Side-chain replacements in a minibinder against a bacterial RNA-binding protein

The target was a bacterial RNA-binding protein, represented by this sequence: MKELLEYILKGILGEGGFYVTEEIDGEFVRLIIKVEPPENAGIVIGKGGATIKAIRNILRVKATLEKKGVSVNLAE

The starting minibinder was: SEEEVQARLLRFIVKAHRDDEEMIIVALVGLFSIKSGSEDYPEDIEKAEKYIRAKGPKVIADIILDLIDRGIYDPEEIERELERRLGQ

This is the structural model for those sequences.
């Protein structure tokens, strides 16, 4: 799941504009995106949250195939 | 729109993963659920696996890319086109 999220973010932000942390709690995976510089976070969110919602939807499909839960959030 | 953004991300994934059966399943289910964000993924996964078993991930990937490039990402229309092109 982390690899897919990193692939999507590379397409959106380019290399080096983000960092993903993964926190695994049994069958639930928490993915946290830290965007650098922070002002680029709006690119990941998109107009009306459309981009982050699409990212979440895609990651939920992947998680379902792995029989896991997932959350995707932006860091503070 | 959210649907348009999701379709573009799925297109990006498909172009890079044409040989990757799992990623093409992800893309198909993402398209089948694009309007609703439906929790009916097990049914959508089963449909996606059926199509990939019929023709393989590369053929399915090429169909997906063509449909998205034509602006076709309504789930019912995508399924109808897949059935038509795959012969049932």
């Amino acid at each position: 799941m982390k690899e897919l999220l990193e692939y999507i973010l590379k397409g959106i932000l380019g290399e080096g504009g983000f960092y993903v942390t993964e926190e695994i709690d049994g069958e639930f995976v928490r993915l946290i995106i830290k965007v650098e510089p922070p002002e680029n976070a709006g690119i990941v969110i998109g107009k009306g949250g459309a981009t982050i919602k699409a990212i979440r939807n895609i990651l939920r499909v992947k998680a379902t195939l792995e029989k896991k839960g997932v959350s995707v959030n932006l860091a503070e | 729109s959210e649907e348009e953004v999701q379709a573009r991300l799925l297109r990006f994934i498909v172009k890079a993963h044409r040989d990757d059966e799992e990623m093409i399943i992800v893309a198909l289910v993402g398209l089948f659920s694009i309007k609703s964000g439906s929790e009916d993924y097990p049914e959508d996964i089963e449909k996606a696996e059926k199509y990939i078993r019929a023709k393989g991930p590369k053929v399915i990937a090429d169909i997906i890319l063509d449909l998205i490039d034509r602006g076709i990402y309504d789930p019912e229309e995508i399924e109808r086109e897949l059935e038509r092109r795959l012969g049932q």

All structures and effects described here were predicted by a model, and none was checked by experiment.

The first mutant, Val29→Trp/Ile45→Trp, ranked far worse than the starting design. Val29, in binder helix 2, had rested against target Val61, and Ile45, in helix 3, against target Thr64 and Leu65. With both tryptophans present, the model found no reliable placement for the binder. The large rings probably crowded the target helix, although their separate effects could not be distinguished.

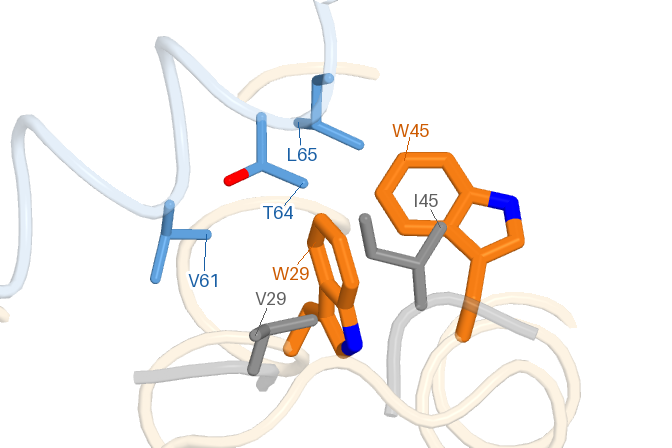
Val29→Trp/Ile45→Trp, with old side chains in gray, new ones in orange, and target Val61, Thr64 and Leu65 in blue. Only one of the repeated predictions is pictured each time, with dashes for its possible hydrogen bonds; the text follows the consensus of the predictions, so the two can differ.

Leu9→Val/Ile45→Trp came out behind the starting design in the prediction. Leu9, in binder helix 1, had reached target Ile8, Ile12, Ala54 and Ile58, whereas the shorter valine met only Ile8 and Ala54. Trp45 kept target Leu65 but exchanged Thr64 for Val61, and binder Gln6 lost its hydrogen bond to target Asn57. An underfilled hydrophobic patch was one plausible cause, but either replacement could have contributed.

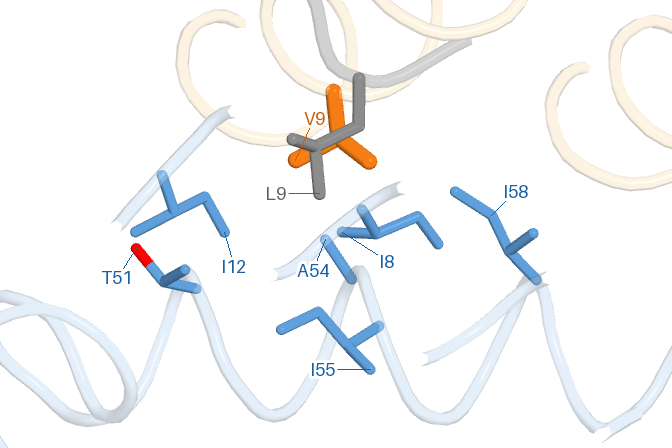
Leu9→Val among target Ile8, Ile12, Ala54 and Ile58.

Val26→Arg was predicted to be strongly deleterious. This helix 2 valine had lain against target Val61 and Lys62, and the mutant gave no dependable complex. A long, positively charged side chain presumably fitted poorly beside a nonpolar residue and another positive charge.

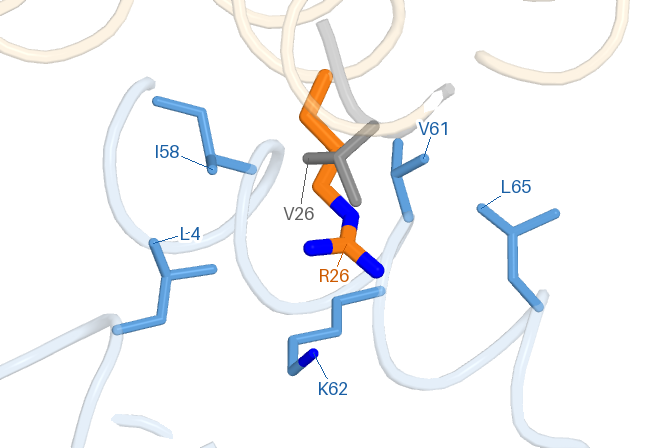
Val26→Arg near target Ile58, Val61 and Lys62.

Ile25→Val left the ranking essentially unchanged. Both side chains touched target Leu65 from helix 2, so the extra carbon of isoleucine appeared dispensable. The starting design remained the current lead.

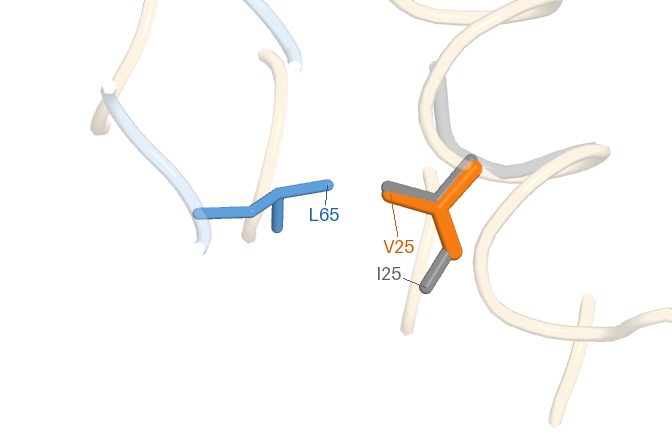
Ile25→Val beside target Leu65.

Tyr41→Arg was predicted to be neutral and was not kept. The tyrosine, in helix 3, had covered target Arg60, Val61 and Thr64, while arginine made no lasting contact. A new hydrogen bond from binder Asp40 to target Thr64 may have offset the loss.

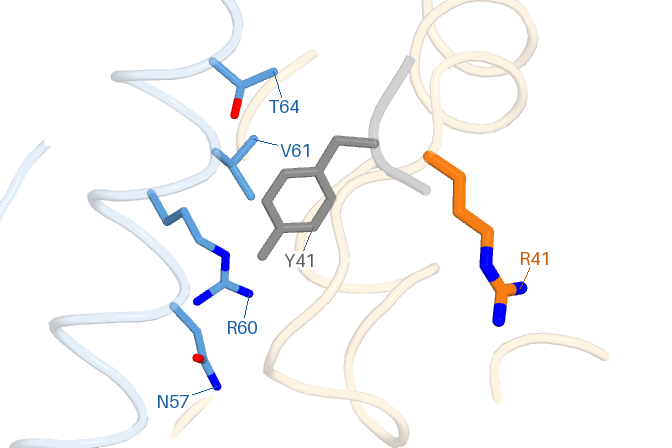
Tyr41→Arg with target Asn57, Arg60, Val61 and Thr64.

Gln6→Glu ranked better and became the current lead. Like glutamine, the helix 1 glutamate lay against target Ala54 and Asn57 and hydrogen-bonded to the latter. The gains appeared elsewhere: binder Ser33 and Tyr41 also formed hydrogen bonds to target Asn57, and binder Pro42 met target Thr64. An asparagine amide can both donate and accept hydrogen bonds, and the fuller network around it may have explained the improvement.

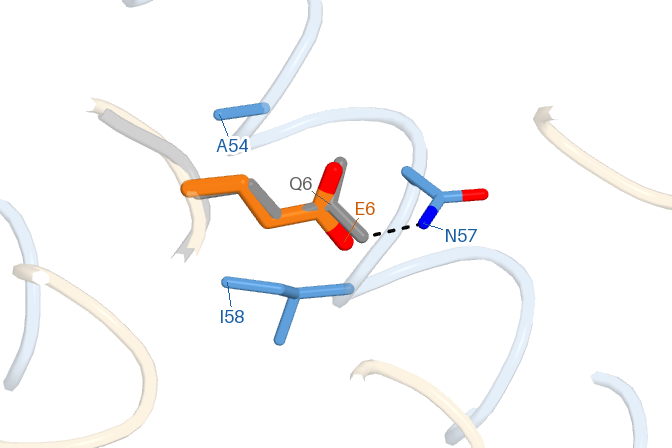
Gln6→Glu facing target Ala54, Asn57 and Ile58.

The Met23→Ala/Tyr41→Arg mutant was less likely to bind, by the model, than the current lead. Met23, in helix 2, had touched target Lys62, and neither new residue held a steady contact. The tyrosine's packing disappeared, as did the bonds from binder Tyr41 and Ser33 to target Asn57 and the contact of binder Pro42 with target Thor64. Tyr41 may have mattered more once it joined the polar network, though the alanine could have shared the blame.

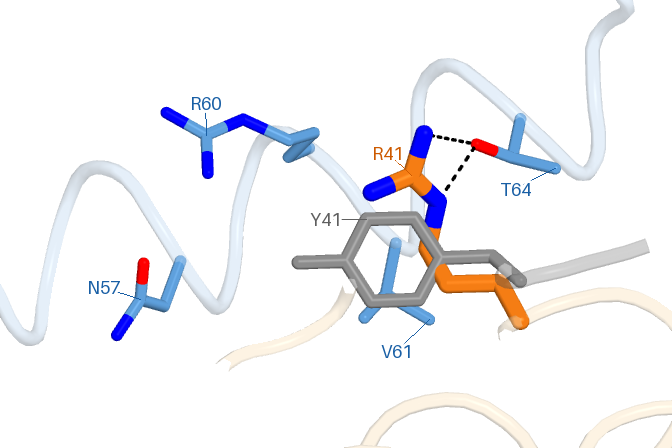
Tyr41→Arg opposite target Asn57, Arg60, Val61 and Thor64.

With Glu2→Met, the design ranked worse. Methionine, near the start of helix 1, touched target Ala50 and Lys53 but could not reproduce the glutamate's salt bridge to that lysine. Binder Ser33 also lost its bond to target Asn57. Charge pairing seemed more useful here than nonpolar contact.

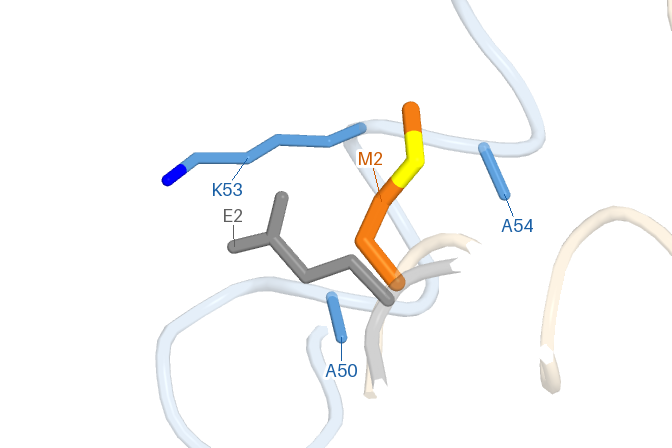
Glu2→Met next to target Ala50, Lys53 and Ala54.

Phe12→Arg came out ahead in the prediction and joined Glu6 in the current lead. This helix 1 position stayed against target Tyr7 and Gly11, and its backbone now formed a hydrogen bond to Tyr7. Neighboring binder Ile13 also reached that tyrosine. The aliphatic stem of arginine can substitute for some ring packing, and the helix may have settled more closely against the target.

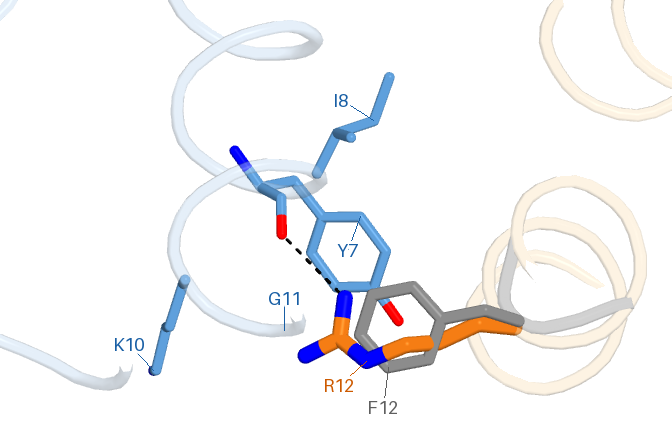
Phe12→Arg alongside target Tyr7, Lys10 and Gly11.

Leu9→Lys/Arg12→Val fell far behind the current lead in the prediction. Of the leucine's target partners, lysine retained only Ile12. Valine still touched target Tyr7 but lost Gly11 and the backbone hydrogen bond, while binder Glu2 and Ile13 parted from target Ala50 and Tyr7, respectively. Placing a charge among isoleucines was probably costly, although this mutant did not isolate that effect.

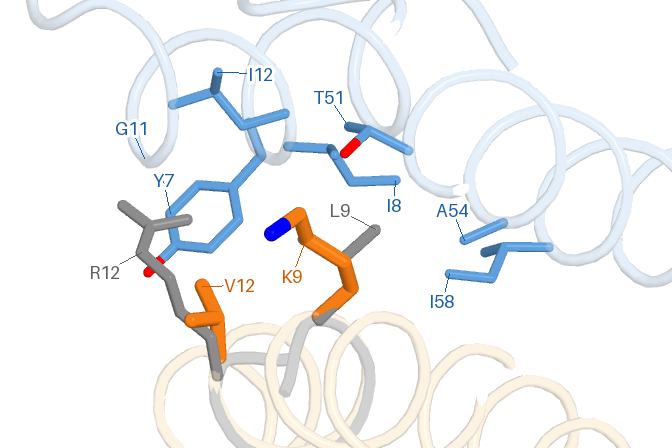
Leu9→Lys/Arg12→Val with target Tyr7, Ile8, Gly11, Ile12 and Ile58.

Leu10→Phe/Val29→Phe made binding far less likely, by the model. Leu10, in helix 1, had met target Ile58, and Val29 had met target Val61; the mutant could not be placed with any certainty. Both mutants with an aromatic residue at position 29 thus behaved alike, suggesting limited room there, but each carried a second replacement.

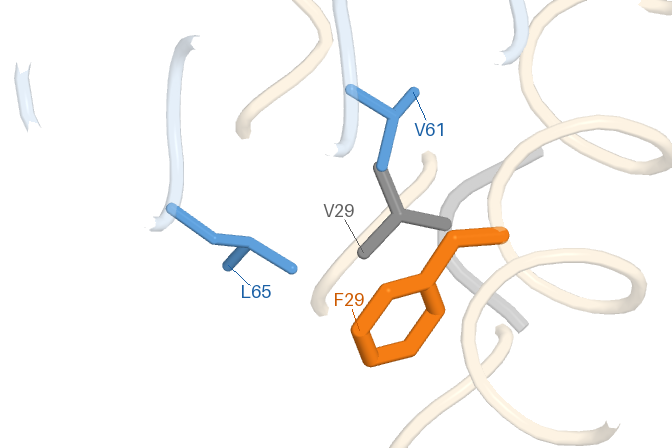
Val29→Phe near target Val61 and Leu65.

Arg12→Tyr ranked level with the current lead, so arginine stayed. Tyrosine preserved the packing and the backbone hydrogen bond, and added bonds to the main chain of target Tyr7 and Gly11, while binder Ile13 lost touch with Tyr7. The extra bonds brought no net predicted gain, perhaps because polar groups must give up water to form them.

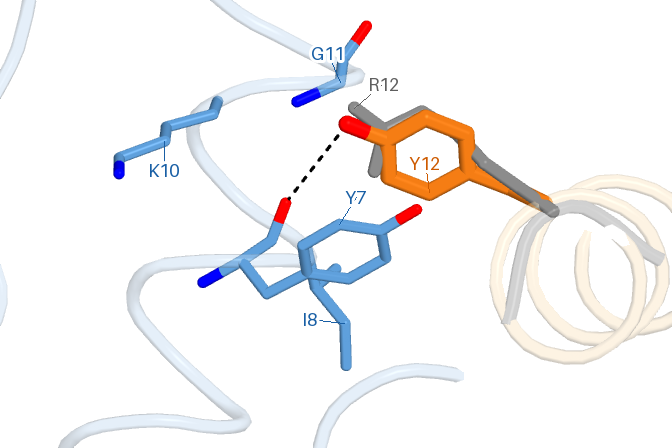
Arg12→Tyr alongside target Tyr7, Lys10 and Gly11.

Glu6→Gln/Ile25→Ala was predicted to be neutral and was not carried forward. The restored glutamine still hydrogen-bonded to target Asn57, with some packing shifted to Ile58. Alanine no longer held target Leu65, and binder Glu22 came near the like charge of target Glu66. The contacts did not explain why undoing an earlier gain cost nothing here, and the value of Glu6 may have depended on its context.

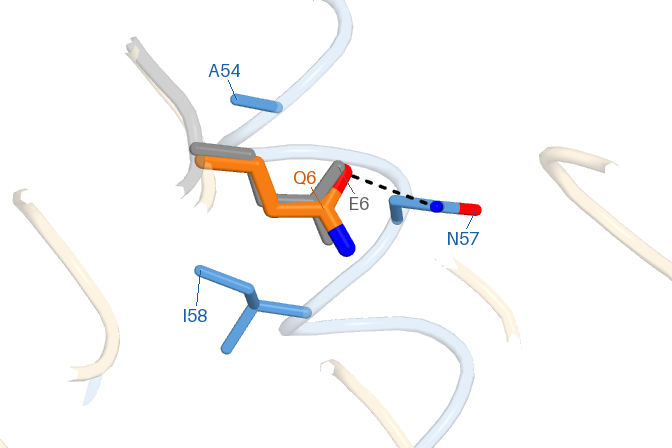
Glu6→Gln facing target Ala54, Asn57 and Ile58.

Met23→Ser made no appreciable difference to the ranking, and methionine was retained. Serine gave up the contact with target Lys62, which therefore seemed to contribute little. This pointed toward Tyr41→Arg as the costly half of Met23→Ala/Tyr41→Arg, although both the small residue and the background differed.

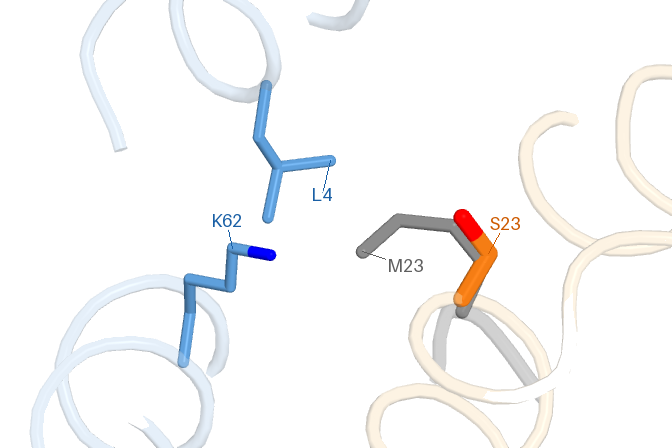
Met23→Ser with target Leu4 and Lys62.

The model predicted Leu9→His to be deleterious. Histidine kept target Ile8 and Ile12 but lost Ala54 and Ile58, so it no longer bridged the two target helices. This single replacement supported what the valine and lysine mutants had suggested: the site favored a nonpolar side chain with the reach of leucine.

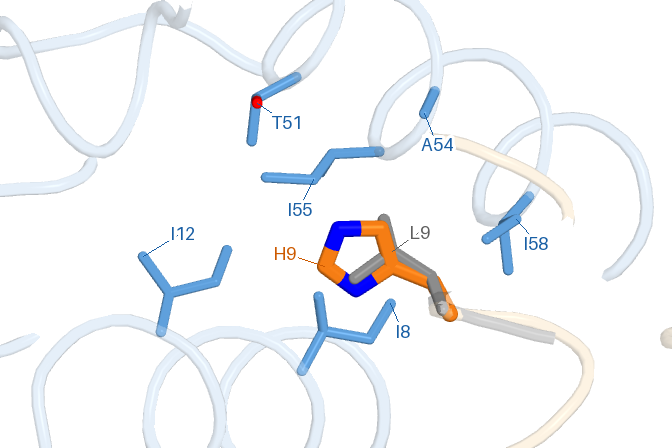
Leu9→His among target Ile8, Ile12, Ala54 and Ile58.

Gly30→Ala/Pro42→Leu ranked better, and both replacements entered the current lead. In helix 2, glycine had only grazed target Val61, while alanine also brushed Asn57 and Ile58. In helix 3, leucine kept the proline's contact with target Thor64. Binder Tyr41 gained a hydrogen bond to target Arg60, and binder Leu9 lost target Ala54. Both new residues generally favor helices more than those they replaced, so steadier helices were a possible cause, but neither could be credited alone.

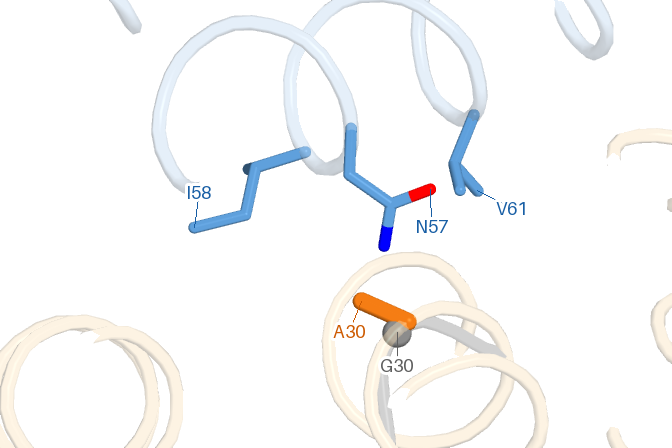
Gly30→Ala near target Asn57, Ile58 and Val61.

The best design overall carried Gln6→Glu/Phe12→Arg/Gly30→Ala/Pro42→Leu and ranked far better than the start, with a confidently predicted interface. Its sequence was: SEEEVEARLLRRIVKAHRDDEEMIIVALVALFSIKSGSEDYLEDIEKAEKYIRAKGPKVIADIILDLIDRGIYDPEEIERELERRLGQ

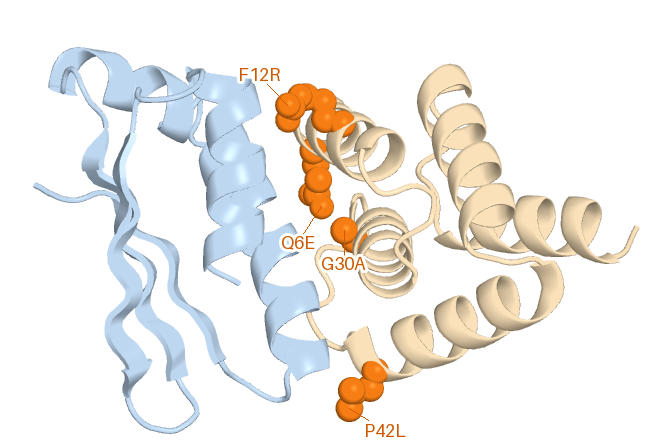
The final complex, with the target in pale blue, the binder in pale orange and side chains that differ from the start as orange spheres.

Taken together, the predictions favored an aliphatic center on the binder: Leu9, Leu10 and Ile13 over the target patch of Ile8, Ile12 and Ile58, and compact valines at 26 and 29 against target Val61. Around it, they favored an acidic residue at position 2 for target Lys53, hydrogen-bonding residues at 6, 33 and 41 for target Asn57, and arginine or tyrosine at 12 beside target Tyr7. Ala30 and Leu42 were favored as a pair, while positions 23 and 25 tolerated smaller side chains. The predictions argued against a shorter or polar residue at 9, arginine at 26 and loss of the salt bridge at 2. On the evidence of double mutants alone, they also disfavored bulky aromatics at 10, 29 and 45 and removal of Tyr41 once it bonded to target Asn57.